# Mutations in an antibody Fv against phosphoenolpyruvate–glycerone phosphotransferase

The target is a bacterial phosphoenolpyruvate–glycerone phosphotransferase: MIGFVVVSHSKELAEAAIHLANEMKKYNFPLINGSGTDGDFLGSNPLIIKEAILKAKTDKGVLIFVDIGSSVLNTQVAIDFLKDEGVDVENIKIADAPLVEGLIAGVAVNDEKADIESVLDELKELKTFSKLTY

The starting Fv, with heavy chain (HC) and light chain (LC) each numbered sequentially: VH: EVQLVQSGAEVKKPGASVKVSCKASGYTFTRYIMHWVRQAPGQGLEWIGGIFPDDGYTFYRRKFQGRVTMTADTSTSTVYMELSSLRSEDTAVYYCARAKPGYALLFAYWGQGTLVTVSS VL: DVQVTQSPSSLSASVGDRVTITCRSSQSLLVLDGMNPLSWYLHKPGKAPQLLIYEASILESGVPDRFSGSGSGTDFTLTISSLQPEDFATYYCQQYLSIPATFGQGTKVEIK

Predicted structure:
Amino acid sequence: MIGFVVVSHSKELAEAAIHLANEMKKYNFPLINGSGTDGDFLGSNPLIIKEAILKAKTDKGVLIFVDIGSSVLNTQVAIDFLKDEGVDVENIKIADAPLVEGLIAGVAVNDEKADIESVLDELKELKTFSKLTY
Amino acid sequence: EVQLVQSGAEVKKPGASVKVSCKASGYTFTRYIMHWVRQAPGQGLEWIGGIFPDDGYTFYRRKFQGRVTMTADTSTSTVYMELSSLRSEDTAVYYCARAKPGYALLFAYWGQGTLVTVSS
Amino acid sequence: DVQVTQSPSSLSASVGDRVTITCRSSQSLLVLDGMNPLSWYLHKPGKAPQLLIYEASILESGVPDRFSGSGSGTDFTLTISSLQPEDFATYYCQQYLSIPATFGQGTKVEIK
């Protein structure tokens, strides 16, 4: 199974999203909160994200779910830190999906047969699906 | 108010080392990355590297790897950049720059600059 | 490494002129949420650089609205709608997608 990391501007928002996803999770795999900073300010910290990625990493890699804005950039910086440290980053990817919907869909499809690209493809289909039917 | 106050100008000979300081005030020192950027005479801006002051984690541009050392003293809210094996092309104005809140590589606040002259 | 290249290297202009500076990235800066991590700085001799624009188009607090940024992917533009005496300076674009952070070579805006 792929390891999952959640990165949000709010550590508490990420904790809540993980709690919800764990109710849907069928298989045992790392699901790590990479959110927050040391202290009280909002935002994300590339070092906290880097350590979360390392904790989540499996033979199949890591998929990172992000909320908005600079969380994406700080996650990329964390991946750059890992690359500079000699970690193989080929299978460390950011999911292109809304945080909550993507995370719930991701935990549902992350089985023994899943790989990074197959899960990313499933998440792309969710982006085109309308929640509203008139 | 965020303020970054750097140490004074330095004159050095080739092969020596220089250590420039950057004292921060007006914010929680340990929460933000401090960067160093230089400008040689007639040249553009060049990023050197950065440091997380809380745990001392550093990351450097490859061309400076092995010659640059950044440190932080949380008790004085001061970052230091030491550049060794100086060459004449290291003559530049050196700036410390604090990252913008939430952006690791975006430089919102700058020190006044420190001229380092390397001459025979 | 991601490189950014500016054009022109210098230009001459008069107060009141519209000035346009371009920045081209060696690879797309467009990220997942439609954001482009490209910034613009103003730099005068003897002074610290000043952040003007980030995320390609967002004006930094305290920057006059005669400055604007546009573009996406690989091609970006800084525009000064009506040049003022204090705007004669060197302008730099910078990408902050990945390490190393890299600056364009600069565009010097000189008085005509």

None of these binders has been made or tested, and all structures and binding effects are predictions.

Round 1. HC F52M + LC Y96I replaces two aromatics: HC Phe52 rests against target Pro46, Leu47 and Phe81, and LC Tyr96 against target Leu73. In the prediction, the binder appears to bind far less tightly than the starting design, which remains the working design. No reliable pose emerges. Either ring, or both, may supply essential packing.

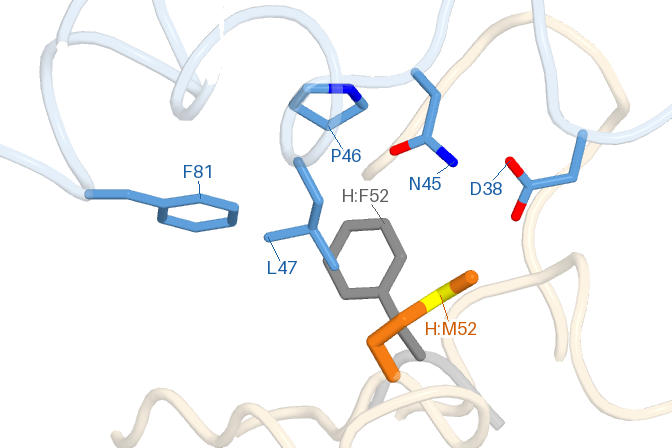
HC F52M near target Asp38, Pro46, Leu47 and Phe81, with the old side chain gray, the new one orange and target residues blue. Throughout, dashed lines are the polar contacts of just the one model drawn; a bond that most other predictions lack is treated as absent in the text.

Round 2. HC F52Y + HC L105M adds a hydroxyl to the same phenylalanine and replaces a leucine touching target Val77. The mutant is predicted to bind much less avidly than the working design. Its placement is uncertain. The hydroxyl may suit the nonpolar patch poorly, or methionine may fit worse than leucine.

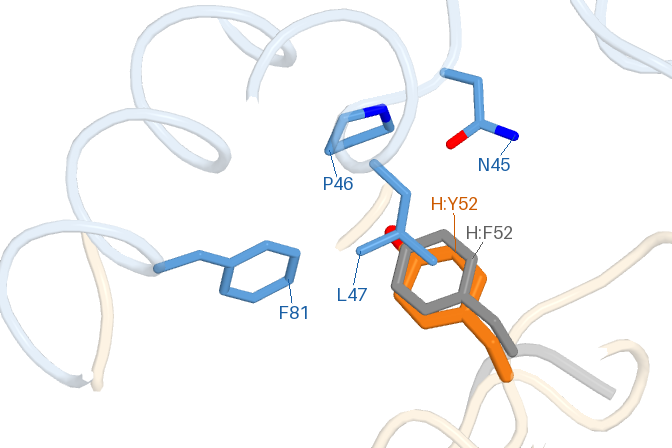
HC F52Y near target Pro46, Leu47 and Phe81.

Round 3. LC S98R replaces a serine that only grazes target Asp80. The modelled grip tightens, and this variant becomes the working design. LC Arg98 forms a salt bridge with target Asp80 and lies against target Gln76, while HC Tyr103 loses contact with target Ser70. Arginine's reach and positive charge probably account for the gain.

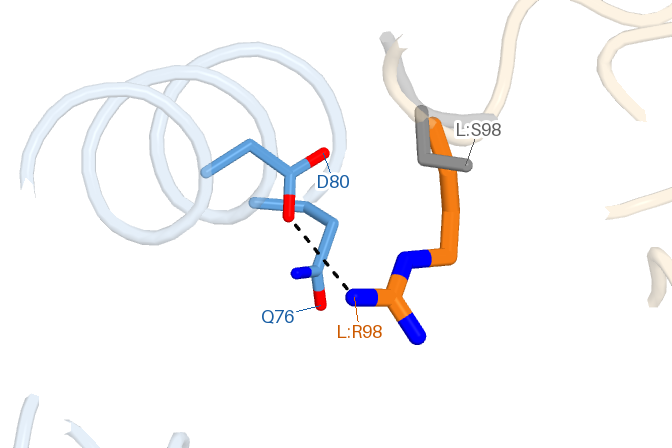
LC S98R near target Gln76 and Asp80.

Round 4. LC R98Q puts a neutral amide in place of the arginine engaging target Gln76 and Asp80. The computed call is that binding is down. Glutamine scarcely reaches either residue. HC Tyr103 regains target Ser70 and the HC Ala104 backbone hydrogen bonds to target Asn74, but these apparently cannot make up for the lost salt bridge and packing.

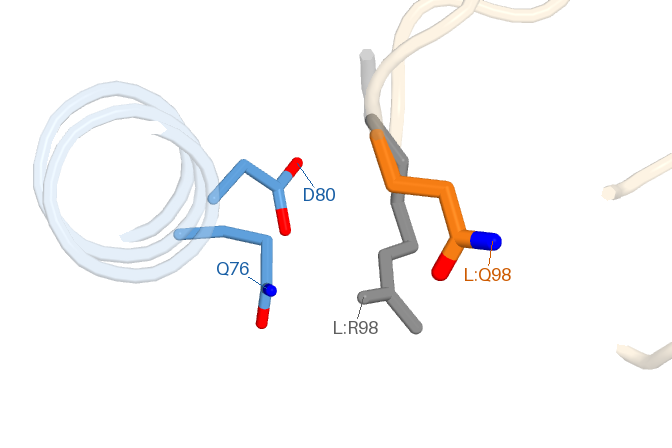
LC R98Q near target Gln76 and Asp80.

Round 5. HC R31M + LC I99N changes an arginine lying against target Phe41 and an isoleucine that contacts target Asp80 and Phe81, with a backbone hydrogen bond to the former. Relative to the working design, the pair is predicted to disfavor complex formation. HC Met31 still touches target Phe41. LC Asn99 keeps target Asp80 and hydrogen bonds to target Asp84, but gives up target Phe81. HC Asp54 also comes close to the like-charged target Asp38. Lost nonpolar packing or poorer electrostatics could be responsible.

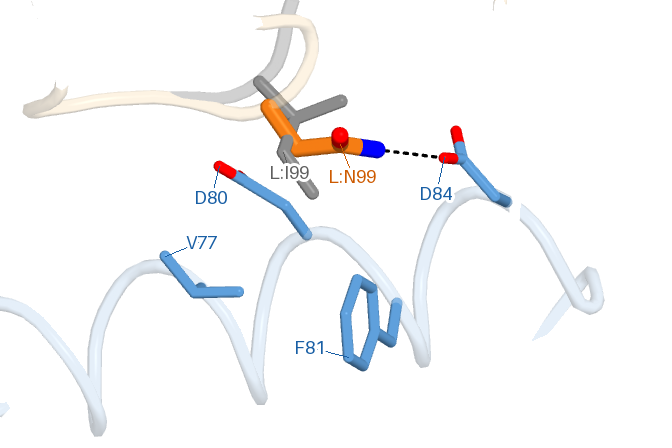
LC I99N near target Asp80, Phe81 and Asp84.

Round 6. LC Y96R + LC R98F replaces the tyrosine on target Leu73 and the arginine paired with target Asp80. The binder is expected to bind far less tightly. There is no dependable pose to inspect, but placing a charge against leucine and removing a salt bridge could both be costly.

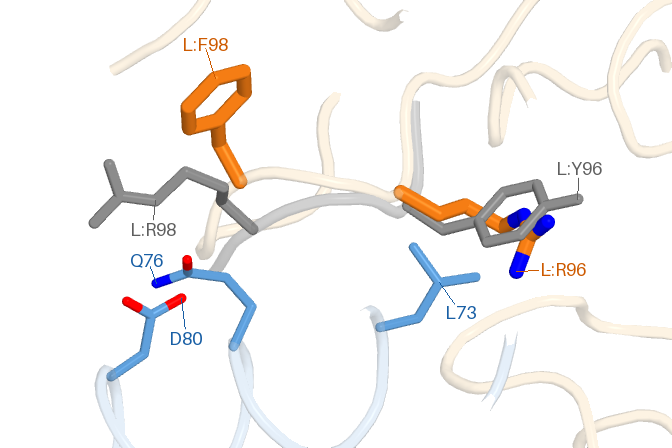
LC Y96R + LC R98F laid onto the earlier design's pose, near target Leu73, Gln76 and Asp80.

Round 7. LC Y96V + LC I99K alters the side chains covering target Leu73, Asp80 and Phe81. As modelled, the binder appears to bind far less tightly. Its new contacts cannot be assigned. Valine may be too short to stand in for tyrosine, and lysine may be a poor neighbor for the target's aromatic ring despite the nearby acids.

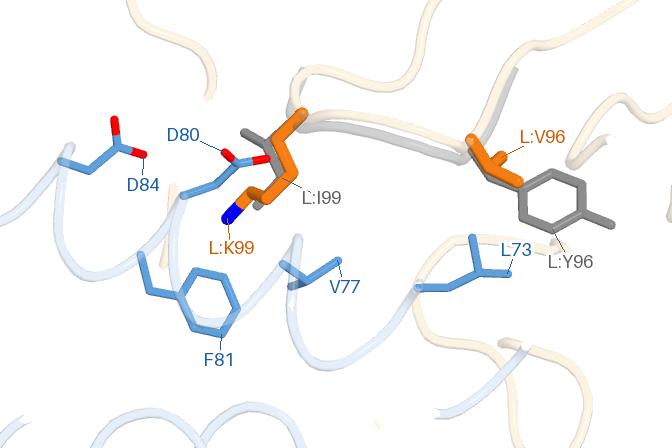
LC Y96V + LC I99K laid onto the earlier design's pose, near target Leu73, Asp80, Phe81 and Asp84.

Round 8. HC F59V + HC L105V shortens the residues touching target Phe81 and Val77, respectively. By prediction, the mutant should bind much less avidly than the working design. It settles into no convincing pose, perhaps because one or both valines leave a gap against the target helix.

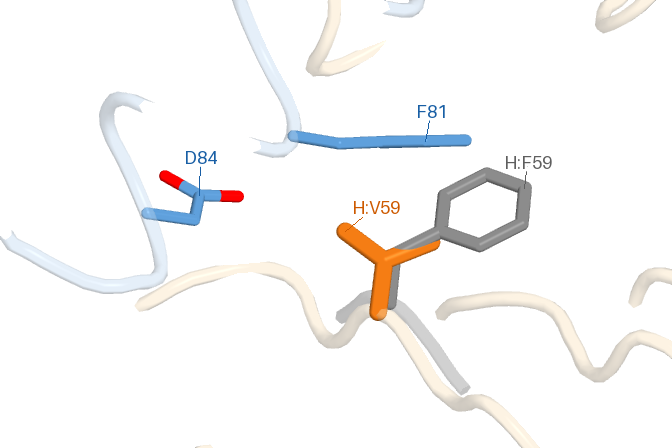
HC F59V near target Phe81 and Asp84.

Round 9. LC M35Y + LC P37L changes a methionine lying on target Gly69 and Leu73 and a proline touching that same leucine. The predicted grip loosens sharply. The bound geometry is unresolved. Bulkier side chains might crowd the target, or losing proline might reshape CDR-L1.

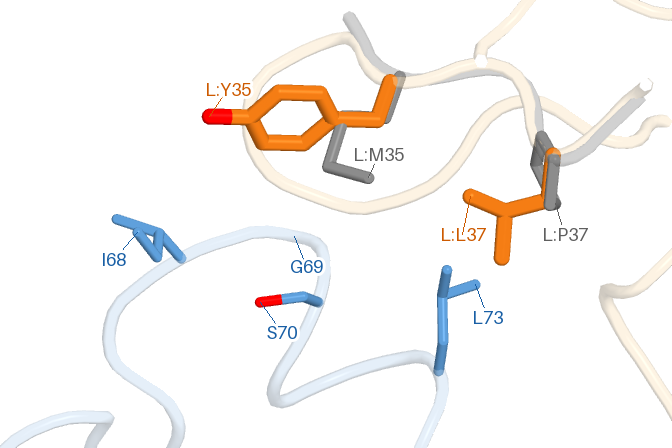
LC M35Y + LC P37L laid onto the earlier design's pose, near target Gly69 and Leu73.

Round 10. HC D54N + HC A99V changes CDR-H2 and CDR-H3 residues that make no consistent target contact in the working design. Computed binding is up, and both mutations are carried forward. HC Asn54 hydrogen bonds to target Asp38, HC Val99 still has no stable partner on the target, and HC Tyr103 returns to target So70. Trading an acid for an amide near a target acid plausibly helps, although valine could contribute indirectly.

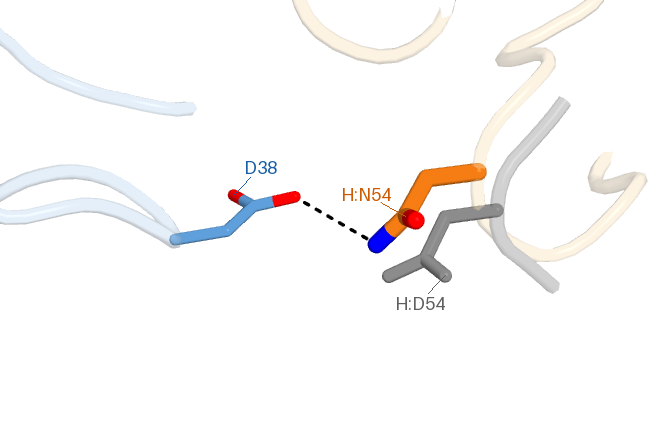
HC D54N near target Asp38.

Round 11. HC P101E + LC M35I replaces a CDR-H3 proline with no persistent target contact and the methionine on target Gly69 and Leu73. The pair is predicted to favor complex formation and joins the working design. HC Glu101 just brushes target Leu42, LC Ile35 retains only target Gly69, and HC Tyr103 leaves target So70. These contacts do not explain the gain.

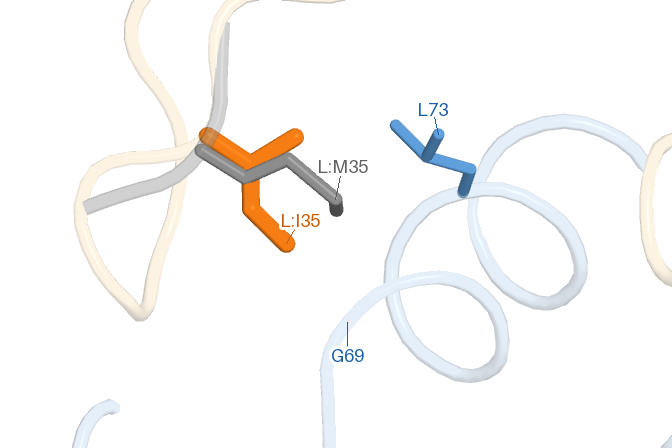
LC M35I near target Gly69 and Leu73.

Round 12. HC L105V + LC P37L revisits the leucine on target Val77 and the proline on target Leu73. The binder is expected to bind far less tightly. No trustworthy pose results, as with these mutations in rounds 8 and 9. Shorter reach or altered loop shape may be the cause, but neither mutation is tried alone.

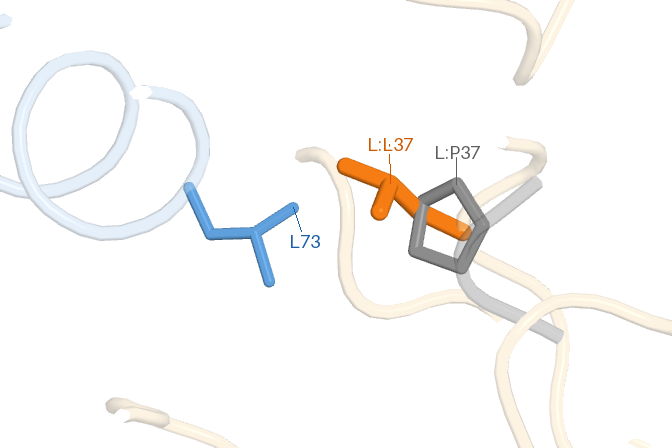
LC P37L near target Leu73.

Round 13. HC D55I + LC I99L replaces an aspartate skimming target Leu47 and the isoleucine on target Asp80 and Phe81. In the model, the binder appears to bind about as tightly, so the working design stands. HC Ile55 settles against target Leu47 and LC Leu99 preserves the isoleucine's contacts, while LC Arg98 loses packing against target Asp80. Leucine seems an adequate substitute, though small gains and losses may cancel.

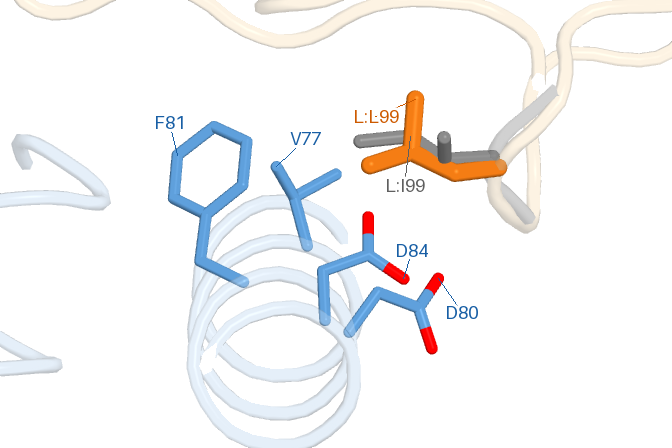
LC I99L near target Val77, Asp80 and Phe81.

Round 14. HC Y57F + HC G102Q changes a tyrosine that contacts target Leu47, Lys50 and Phe81 and hydrogen bonds to target Glu85, plus a glycine whose backbone bonds to target Asn74. The mutant is predicted to bind much as the working design does and is not kept. HC Phe57 retains only target Leu47 and Phe81. HC Gln102 keeps the backbone bond and reaches target Thr37 and Phe41, while HC Tyr103 regains target So70. Either the hydroxyl matters little or the added packing compensates.

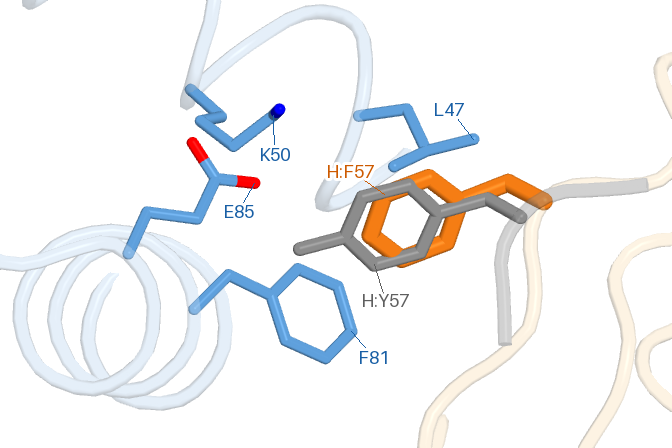
HC Y57F near target Leu47, Lys50, Phe81 and Glu85.

Round 15. LC D33Y replaces an aspartate hydrogen bonded to the backbone of target Gly69. The modelled grip neither tightens nor loosens appreciably, and aspartate stays. Tyrosine bonds instead to the backbones of target Val66 and Asp67 and lies against target Asp67, Ile68 and Val72. This broader contact may only repay the loss of the original bond.

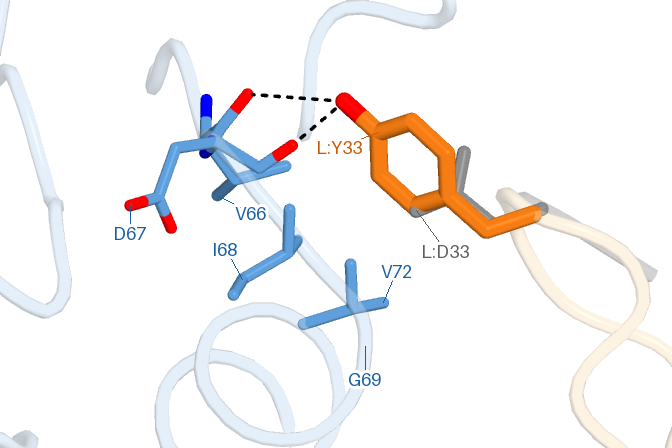
LC D33Y near target Val66, Asp67, Ile68, Gly69 and Val72.

Round 16. HC K100L removes a CDR-H3 charge that has no regular target contact. The computed call is that binding is essentially flat, and lysine stays. Leucine makes no lasting contact either, which probably explains the indifference.

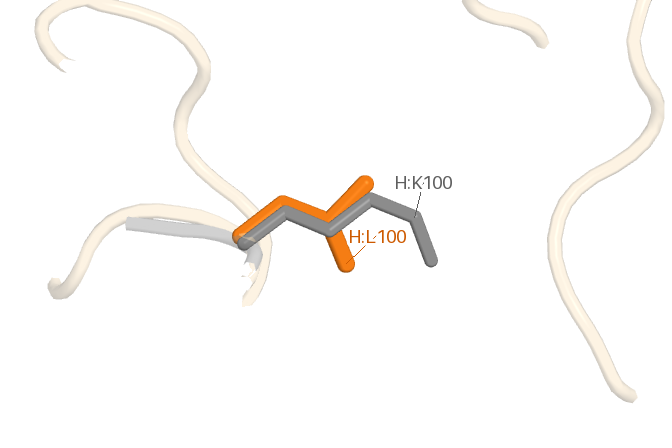
HC K100L, with no target residue close enough to draw.

The best design is that of round 11, carrying HC D54N + HC A99V + HC P101E + LC M35I + LC S98R. It is predicted to bind far better than the starting design, with a confidently modelled interface.

Its sequence: VH: EVQLVQSGAEVKKPGASVKVSCKASGYTFTRYIMHWVRQAPGQGLEWIGGIFPNDGYTFYRRKFQGRVTMTADTSTSTVYMELSSLRSEDTAVYYCARVKEGYALLFAYWGQGTLVTVSS VL: DVQVTQSPSSLSASVGDRVTITCRSSQSLLVLDGINPLSWYLHKPGKAPQLLIYEASILESGVPDRFSGSGSGTDFTLTISSLQPEDFATYYCQQYLRIPATFGQGTKVEIK

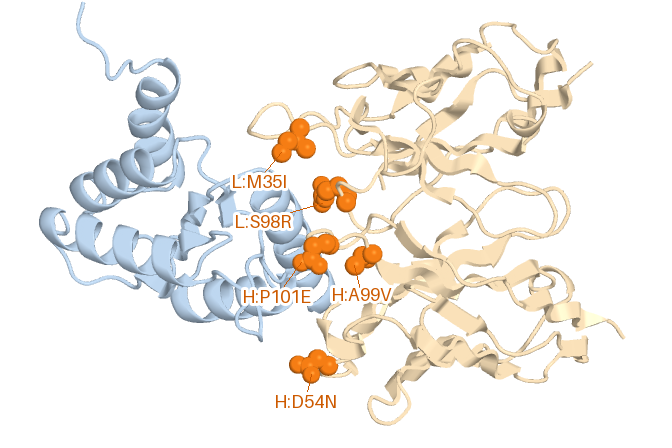
The final complex, with the target pale blue, the binder pale orange and side chains that differ from the start as orange spheres.

The predictions favor a binder that covers the target's exposed nonpolar helical surface. Aromatic HC Phe52, Tyr57 and Phe59 gather around target Phe81, the first two also reaching target Leu47. Aliphatic HC Ala104 and Leu105 meet target Val77, while the rings of HC Tyr103, LC Tyr96 and LC Pro37 cover target Leu73. LC position 99 appears to suit isoleucine or leucine against target Phe81.

Around this core, the predictions favor complementing the target's acids. The clearest case is the long, positive LC Arg98 opposite target Asp80, where serine and glutamine both do worse. Neutral HC Asn54 opposite target Asp38 is also favored, though only as part of a pair.

The changes to avoid are replacements of HC Phe52, Phe59 or Leu105 and LC Pro37 or Tyr96. Every variant altering these is predicted to bind far worse, although paired mutations leave each position's share uncertain. Extra packing from HC positions 55 and 102 or LC position 33 brings no net predicted gain in the variants tried.